The target is a STAS/SEC14 domain-containing protein from Chloroflexota, and the sequence used here may represent a single domain of it.

Target sequence: MAITTNWWLKDIVIGIVMAGDFTAEDLTSAANTAYALIDSSDEPYVHVLLDNTDIGQTKARAAEMNRAAQPLMKHGRLGWLVVYGKNNVLTRFATNVVMQLVHNRFRMVNTLEEALDFLTNLHDQIPNYETWQGQQTASTVEAAESVSEPTNKQADQS

Its binding site was almost entirely helical, with a largely hydrophobic stretch lying beside a more polar, positively charged one. The binder was a 94-residue minibinder.

Starting sequence: MEKIALKLIDEKAEELKKEYKEKYGLTDENVDIIVELAKAAVKMGASLDEALDFAEDIAEVMAENPMDGEKIKEGMKKFLAKIQKYLEEKEEKQ

Predicted complex (target, then binder):
Amino acid sequence: MAITTNWWLKDIVIGIVMAGDFTAEDLTSAANTAYALIDSSDEPYVHVLLDNTDIGQTKARAAEMNRAAQPLMKHGRLGWLVVYGKNNVLTRFATNVVMQLVHNRFRMVNTLEEALDFLTNLHDQIPNYETWQGQQTASTVEAAESVSEPTNKQADQS
Amino acid sequence: MEKIALKLIDEKAEELKKEYKEKYGLTDENVDIIVELAKAAVKMGASLDEALDFAEDIAEVMAENPMDGEKIKEGMKKFLAKIQKYLEEKEEKQ
């Protein structure tokens, strides 16, 4: 389970965390999961944050990674893909080359804070990060407790 | 050595143009971009073999993503310019 894919901000921002060594099959699975998450959202665009902080190594070549990522990259409602975390210079270069060919809404930054600044300044629909952290914490508690309060989204806010 | 690898890539450029045109349907301009990217990879620490493997990976990606050729060229030119500036700044810090 080298790659995890889930909502960080429900229906708006998907987080993908790459931790440890991975294969092209791992990328395919992550891309398919992200594709399904975008399909489940009614938002005009869904953005992706990709956390490379603990990324390991792969034997997959750039062309294999491109093919694994294609379902996600070809989703019509994929917004921005923002990558952050530690990457050596050669890896950053190679990733940027491939992404220029397949998806022009792509950005690499150094930290999560920079990634969040980019996204929140880009689009009014993306609220302050403090709200995301509150929602993630509440989601974890809700999963553990089976919290009773059904949170209906209020029509006048959406 | 880096200098030797860069020279060998330049010497191979015409061969790559013939090969990649036949294999992947790429234009000479596409291959010129690929050659510059391979050379940039060498300047960033890739071996000659790694740079040539990367070149063919890029060629495969270009063939599989028949996007607007002019927009791809413009994006790659801007990206290469940024990389050249980065490499120049790194050399100055030495």

All structures and effects on binding described here were computed by a predictive model, not measured.

In the starting design, binder helices 2, 3 and 4 surrounded target F93 and V97, while binder V61, M62 and M76 met target L101. Binder helix 3 also presented D53, D57, E60 and E64 to the stretch bearing target R61 and R67. Each candidate carried one or more replacements in the current lead, meaning the best binder up to that point.

The first candidate carried D57P in helix 3. The aspartate had rested against target R61, A62 and A63, forming a salt bridge with R61 and a hydrogen bond to the backbone of A62. Predicted binding was weaker, and the starting design remained the lead. The model could not place this variant reliably on the target. Proline lacks the carboxylate and tends to distort helices, and either effect could have contributed.

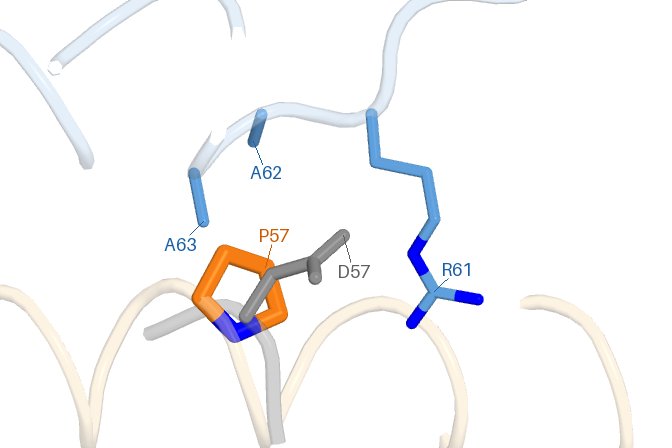
D57P, overlaid on the earlier design's pose, with the old side chain in gray, the new one in orange and target R61, A62 and A63 in blue. Each close-up shows one of several predicted models, with close polar atoms joined by dashes; the text goes by what most predictions agree on, which may be fewer bonds.

I72Q changed a helix 4 residue that had no consistent contact with the target. The replacement was computed to be favorable and was carried forward. The glutamine made no consistent contact either, and binder E64 lost its packing and salt bridge with target R67. The contacts did not explain the gain.

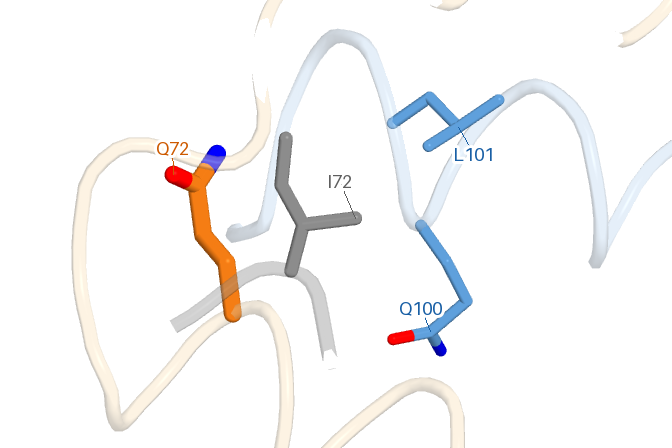
I72Q, shown with target Q100 and L101.

In helix 3, I58R replaced an isoleucine that lay against target V97. This candidate was far less likely to bind, by the model, and was dropped. No dependable bound arrangement emerged. A long, charged side chain was probably hard to accommodate at a hydrophobic position, where it would have to shed water without a partner for its charge.

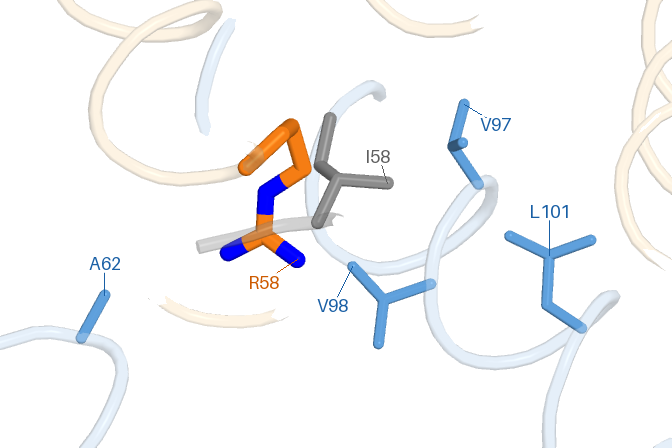
I58R, with target A62, V97, V98 and L101.

V61I added a methylene group to a helix 3 valine that touched target N66 and L101. The candidate ranked higher and became the current lead. Isoleucine kept those contacts and also reached target A63 and V98, although binder E64 lost its hydrogen bond to target N66. The extra carbon likely filled the space between the two target stretches more completely while preserving valine's branching near the backbone.

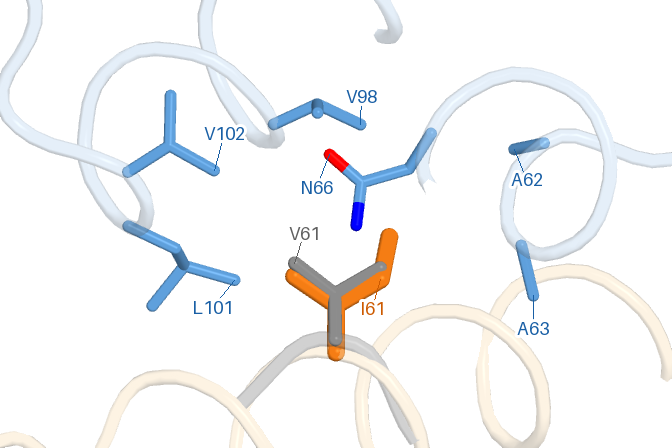
V61I among target A62, A63, N66, V98, L101 and V102.

M44N+M76I replaced two methionines. M44 in helix 2 had covered target V89, L90 and F93, and M76 in helix 4 had met target Q100 and L101. The pair was predicted to diminish binding and was not kept. N44 no longer reached target L90, I76 no longer reached target Q100, and binder L37 came away from target F93. Shorter side chains, one of them polar, plausibly covered this surface less well, though their effects could not be separated.

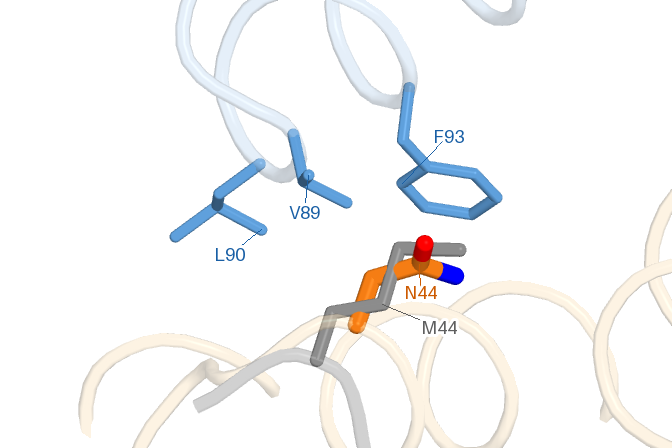
M44N beside target V89, L90 and F93.

A40L+M44L+F79Y+I83V altered residues of helices 2 and 4 that all touched target F93. M44 also contacted target V89 and L90, and F79 contacted target N96 and V97. Predicted binding was stronger, so all four replacements entered the lead. Each new side chain still met F93, while L44 gave up target L90 and Y79 gave up target V97. The set may have fitted more snugly around the phenylalanine ring, but no added contact showed this, and no single replacement could be credited.

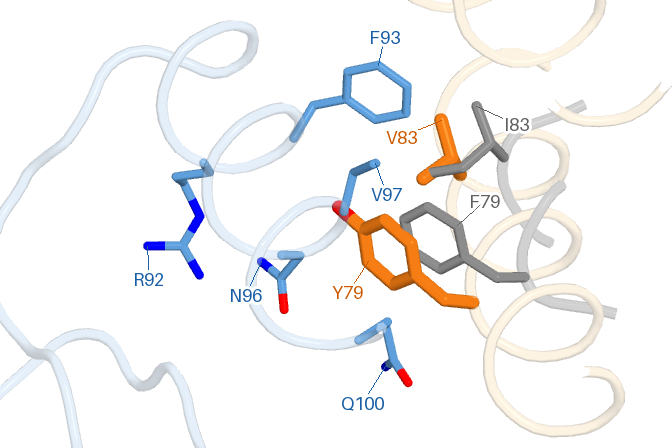
F79Y and I83V, with target R92, F93, N96, V97 and Q100.

D57E lengthened the helix 3 aspartate that engaged target R61, A62 and A63, without altering its charge. It was computed to be strongly unfavorable, and D57 stayed. Glutamate merely lay against A62, with neither the R61 salt bridge nor the hydrogen bond to the A62 backbone. Binder D53 also lost its backbone hydrogen bond to target R61. Negative charge alone was apparently insufficient, because the carboxylate had to sit at the distance that aspartate provided.

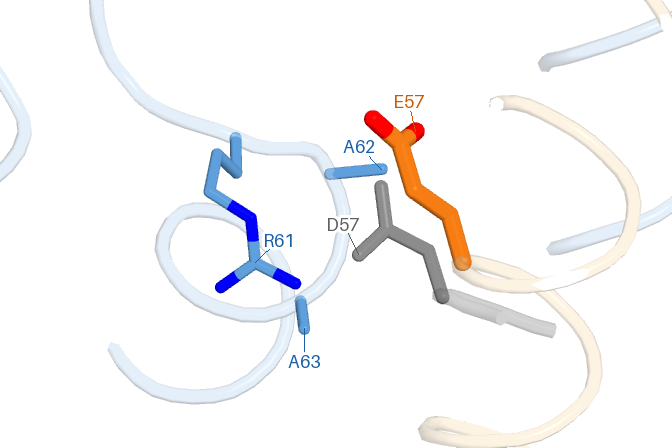
D57E next to target R61, A62 and A63.

A41Y+F54L enlarged a helix 2 residue that touched target F93 and shrank a helix 3 residue that touched target A62, F93, A94 and V97. By the model, this candidate was more likely to bind, and it took over as the current lead. Y41 reached target L90 as well as F93, while L54 retained F93 and A94. Binder M76 gained target V97 and binder L80 gained F93, whereas binder L37, I58 and Y86 lost target V97, L101 and V89, respectively. Moving aromatic bulk from one helix to the other may have improved the fit around F93, but neither replacement was tested alone.

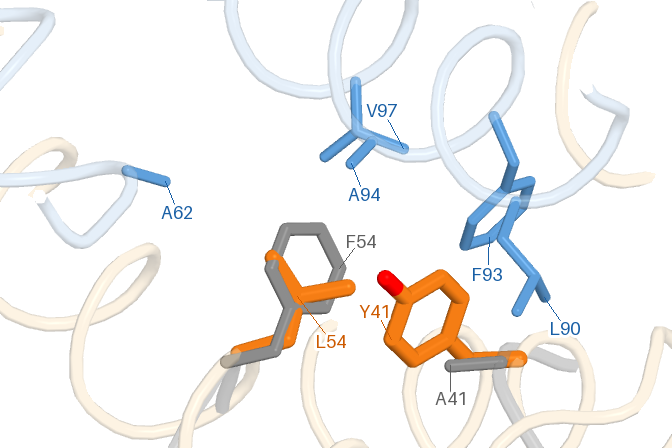
A41Y and F54L, with target A62, L90, F93, A94 and V97.

L54I+E60S+I61L+M62L ran along helix 3. L54 had touched target F93 and A94, E60 had paired with target R67, I61 had sat among target A63, N66, V98 and L101, and M62 had met L101. The candidate ranked far lower and was set aside. I54 kept only A94, L61 kept only V98, and S60 just grazed R67. L62 still met L101, and binder L37 regained target V97. Leucine and isoleucine are the same size, so the thinner packing at positions 54 and 61 suggested that branching mattered, although the lost salt bridge and M62L could also have played a part.

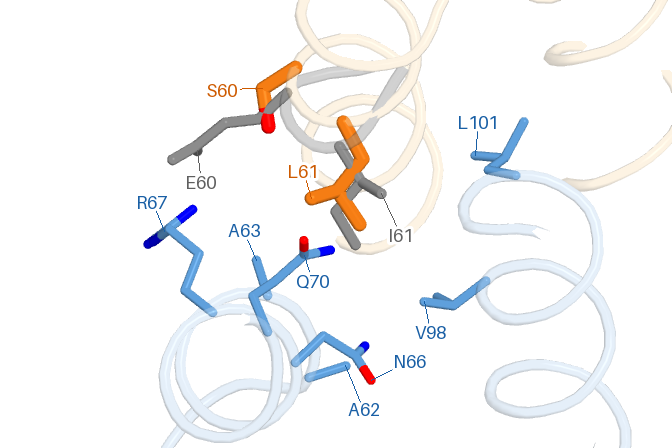
I61L and E60S, with target residues including A63, N66, R67, V98 and L101.

Y41A+I61R removed the tyrosine lying against target L90 and F93 and replaced the isoleucine contacting target A63, N66, V98 and L101. Predicted binding was much weaker, leaving the lead unchanged. A41 touched only F93. The new binder arginine kept V98 and L101 and hydrogen-bonded to target Q70, but target R61 lost its salt bridge to binder D57 and its backbone hydrogen bond with binder D53. Gains elsewhere, including a hydrogen bond from D57 to target N66, did not compensate. The arginine may have shifted helix 3, though its effect was not isolated from the loss of the tyrosine.

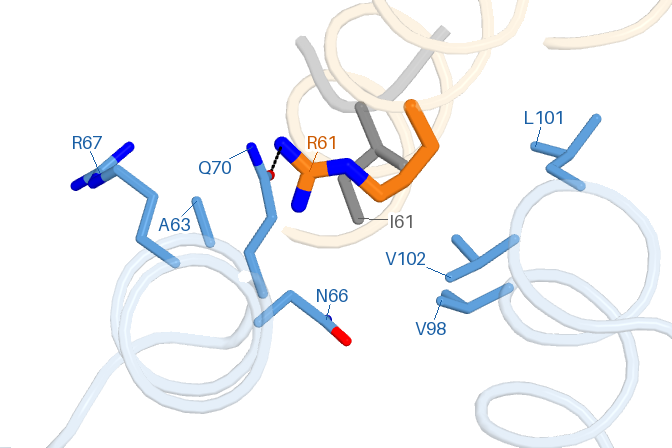
Binder I61R, with target residues including N66, Q70, V98 and L101.

E60Q neutralized a helix 3 glutamate that formed a salt bridge with target R67. Predicted binding was essentially unchanged, and the lead kept E60. The glutamine leaned against target A63 instead, and binder Y79 picked up target Q100. The salt bridge seemed to contribute little on balance, as is common for ion pairs exposed to water.

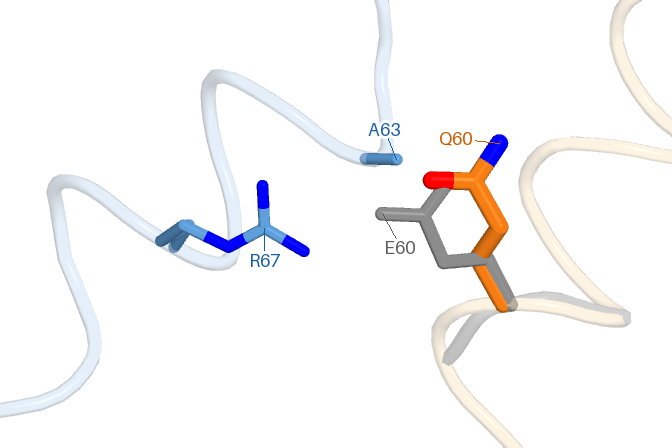
E60Q near target A63 and R67.

A turn farther along helix 3, E64S shortened the other glutamate that paired with target R67 in the current lead. This candidate ranked about level with the lead and was not adopted. Serine lost the salt bridge and only brushed target K74. Either glutamate thus appeared dispensable by itself, perhaps because the other remained available to R67.

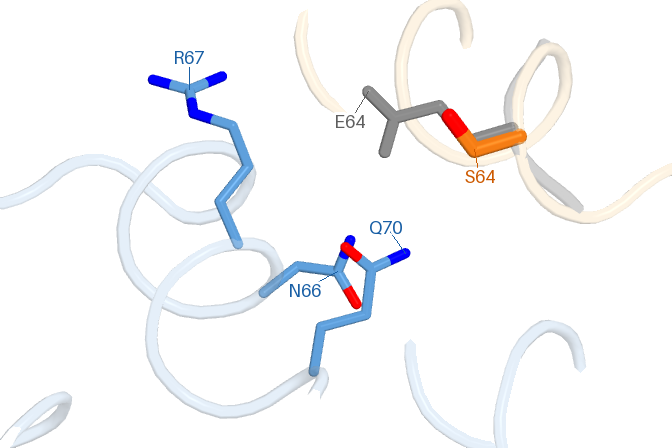
E64S, shown with target N66, R67 and Q70.

G75E put an acidic side chain on a helix 4 glycine that had only marginal contact with target Q100. The replacement was computed to be roughly neutral, and glycine was retained. Glutamate engaged Q100 no more closely, suggesting that this position lay at the fringe of the interface.

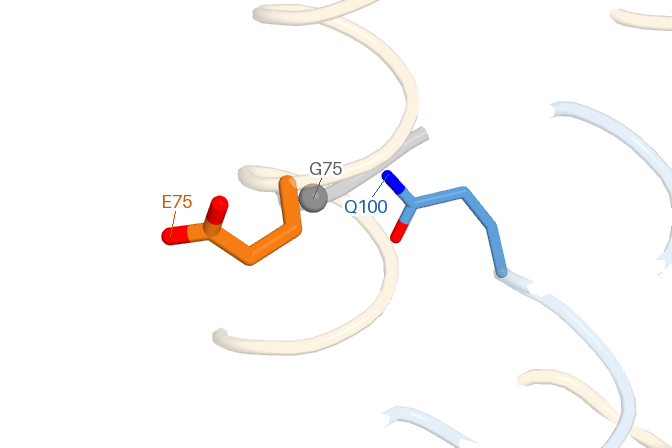
G75E alongside target Q100.

L44F+Y79K changed a helix 2 leucine that touched target F93 and a helix 4 tyrosine that, in the current lead, lay across target F93, N96 and V97. The pair was predicted to diminish binding sharply and was discarded. F44 contacted target V89 and F93, but K79 offered only a hydrogen bond to N96. Binder M76 lost V97 and binder L80 lost F93, although binder L37 regained V97. Exchanging an aromatic ring for a charge probably loosened helix 4 from the hydrophobic surface, but a cost from the bulkier F44 could not be excluded.

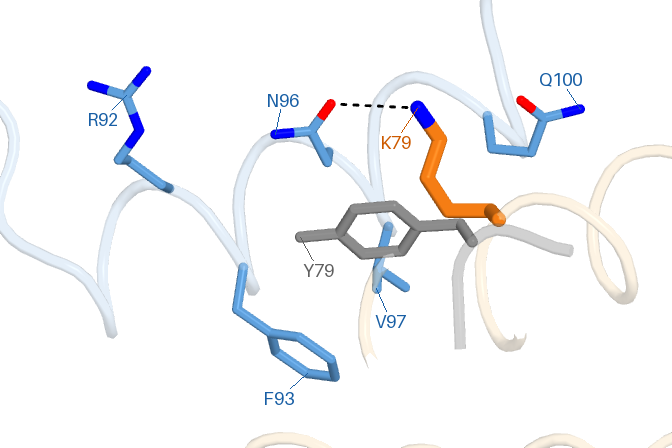
Y79K, with target R92, F93, N96, V97 and Q100.

N65Q+M76A altered a loop asparagine touching target L101 and V102, together with the helix 4 methionine spanning target V97, Q100 and L101. The model made this candidate less likely to bind, so the lead stood. Q65 kept only V102, and A76 scarcely reached Q100. Binder M67 and L80 lost target L101 and F93, respectively, while binder L37 gained V97 and binder E64 gained packing against target R67. As with M76I, reduced reach at position 76 was a plausible cause, but a second replacement was present both times.

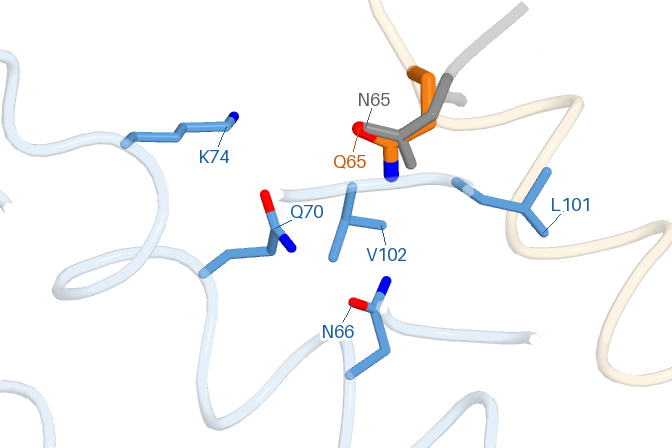
N65Q, with target N66, Q70, K74, L101 and V102.

D57Y placed an aromatic ring where aspartate had paired with target R61, hydrogen-bonded to the A62 backbone and touched A63. It ranked lower and was not carried forward. Tyrosine lay against target A63, N66, R67 and V98 and hydrogen-bonded to Q70. Binder E50 gained contact with target R61 and binder E64 paired with target K74, but binder D53 lost all its interactions with R61. The new contacts apparently could not make up for the polar network around the aspartate.

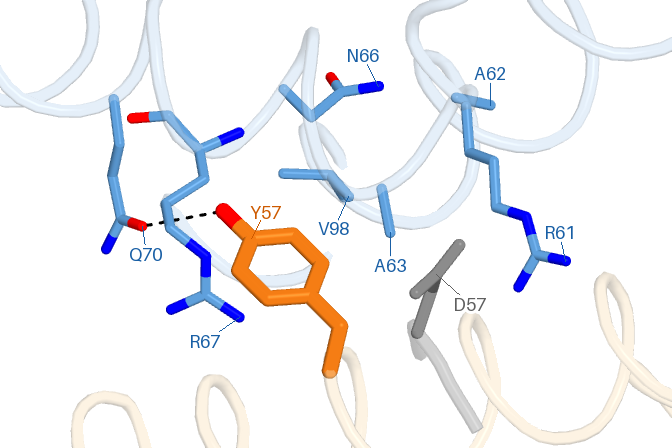
D57Y among target R61, A62, A63, N66, R67, Q70 and V98.

The best design overall was the lead established by A41Y+F54L, which differed from the start by A40L+A41Y+M44L+F54L+V61I+I72Q+F79Y+I83V. It ranked far higher than the starting design, and its interface was predicted with confidence.

Final sequence: MEKIALKLIDEKAEELKKEYKEKYGLTDENVDIIVELAKLYVKLGASLDEALDLAEDIAEIMAENPMDGEKQKEGMKKYLAKVQKYLEEKEEKQ

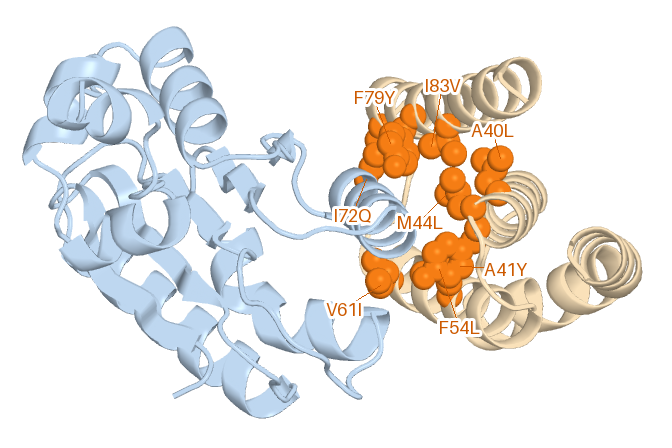
The final complex, with the target in pale blue, the binder in pale orange and side chains that differ from the start as orange spheres.

Against this target, the predictions favored broad hydrophobic coverage beside a precisely placed polar anchor. The anchor was binder D57, which engaged target R61 and the A62 backbone while binder D53 also held R61. Proline, glutamate and tyrosine at position 57 were each computed to be unfavorable. Around target F93, the favored design used aliphatic residues at binder positions 37, 40, 44, 54, 80 and 83 and tyrosines at 41 and 79, although the replacements here were judged only in groups. Toward target V97, V98 and L101, the predictions supported keeping binder I58, choosing isoleucine over valine at 61 and, less certainly, retaining a long nonpolar side chain at 76.

Binder positions 60, 64 and 75 each tolerated the polar replacement tried, and glutamine was favored at 72 for no evident interfacial reason. The predictions argued against disturbing D57 or placing arginine at 58. With the caution due to combined replacements, they also argued against positive charge at 61 or 79 and against changes in length or branching that withdrew packing without adding enough elsewhere.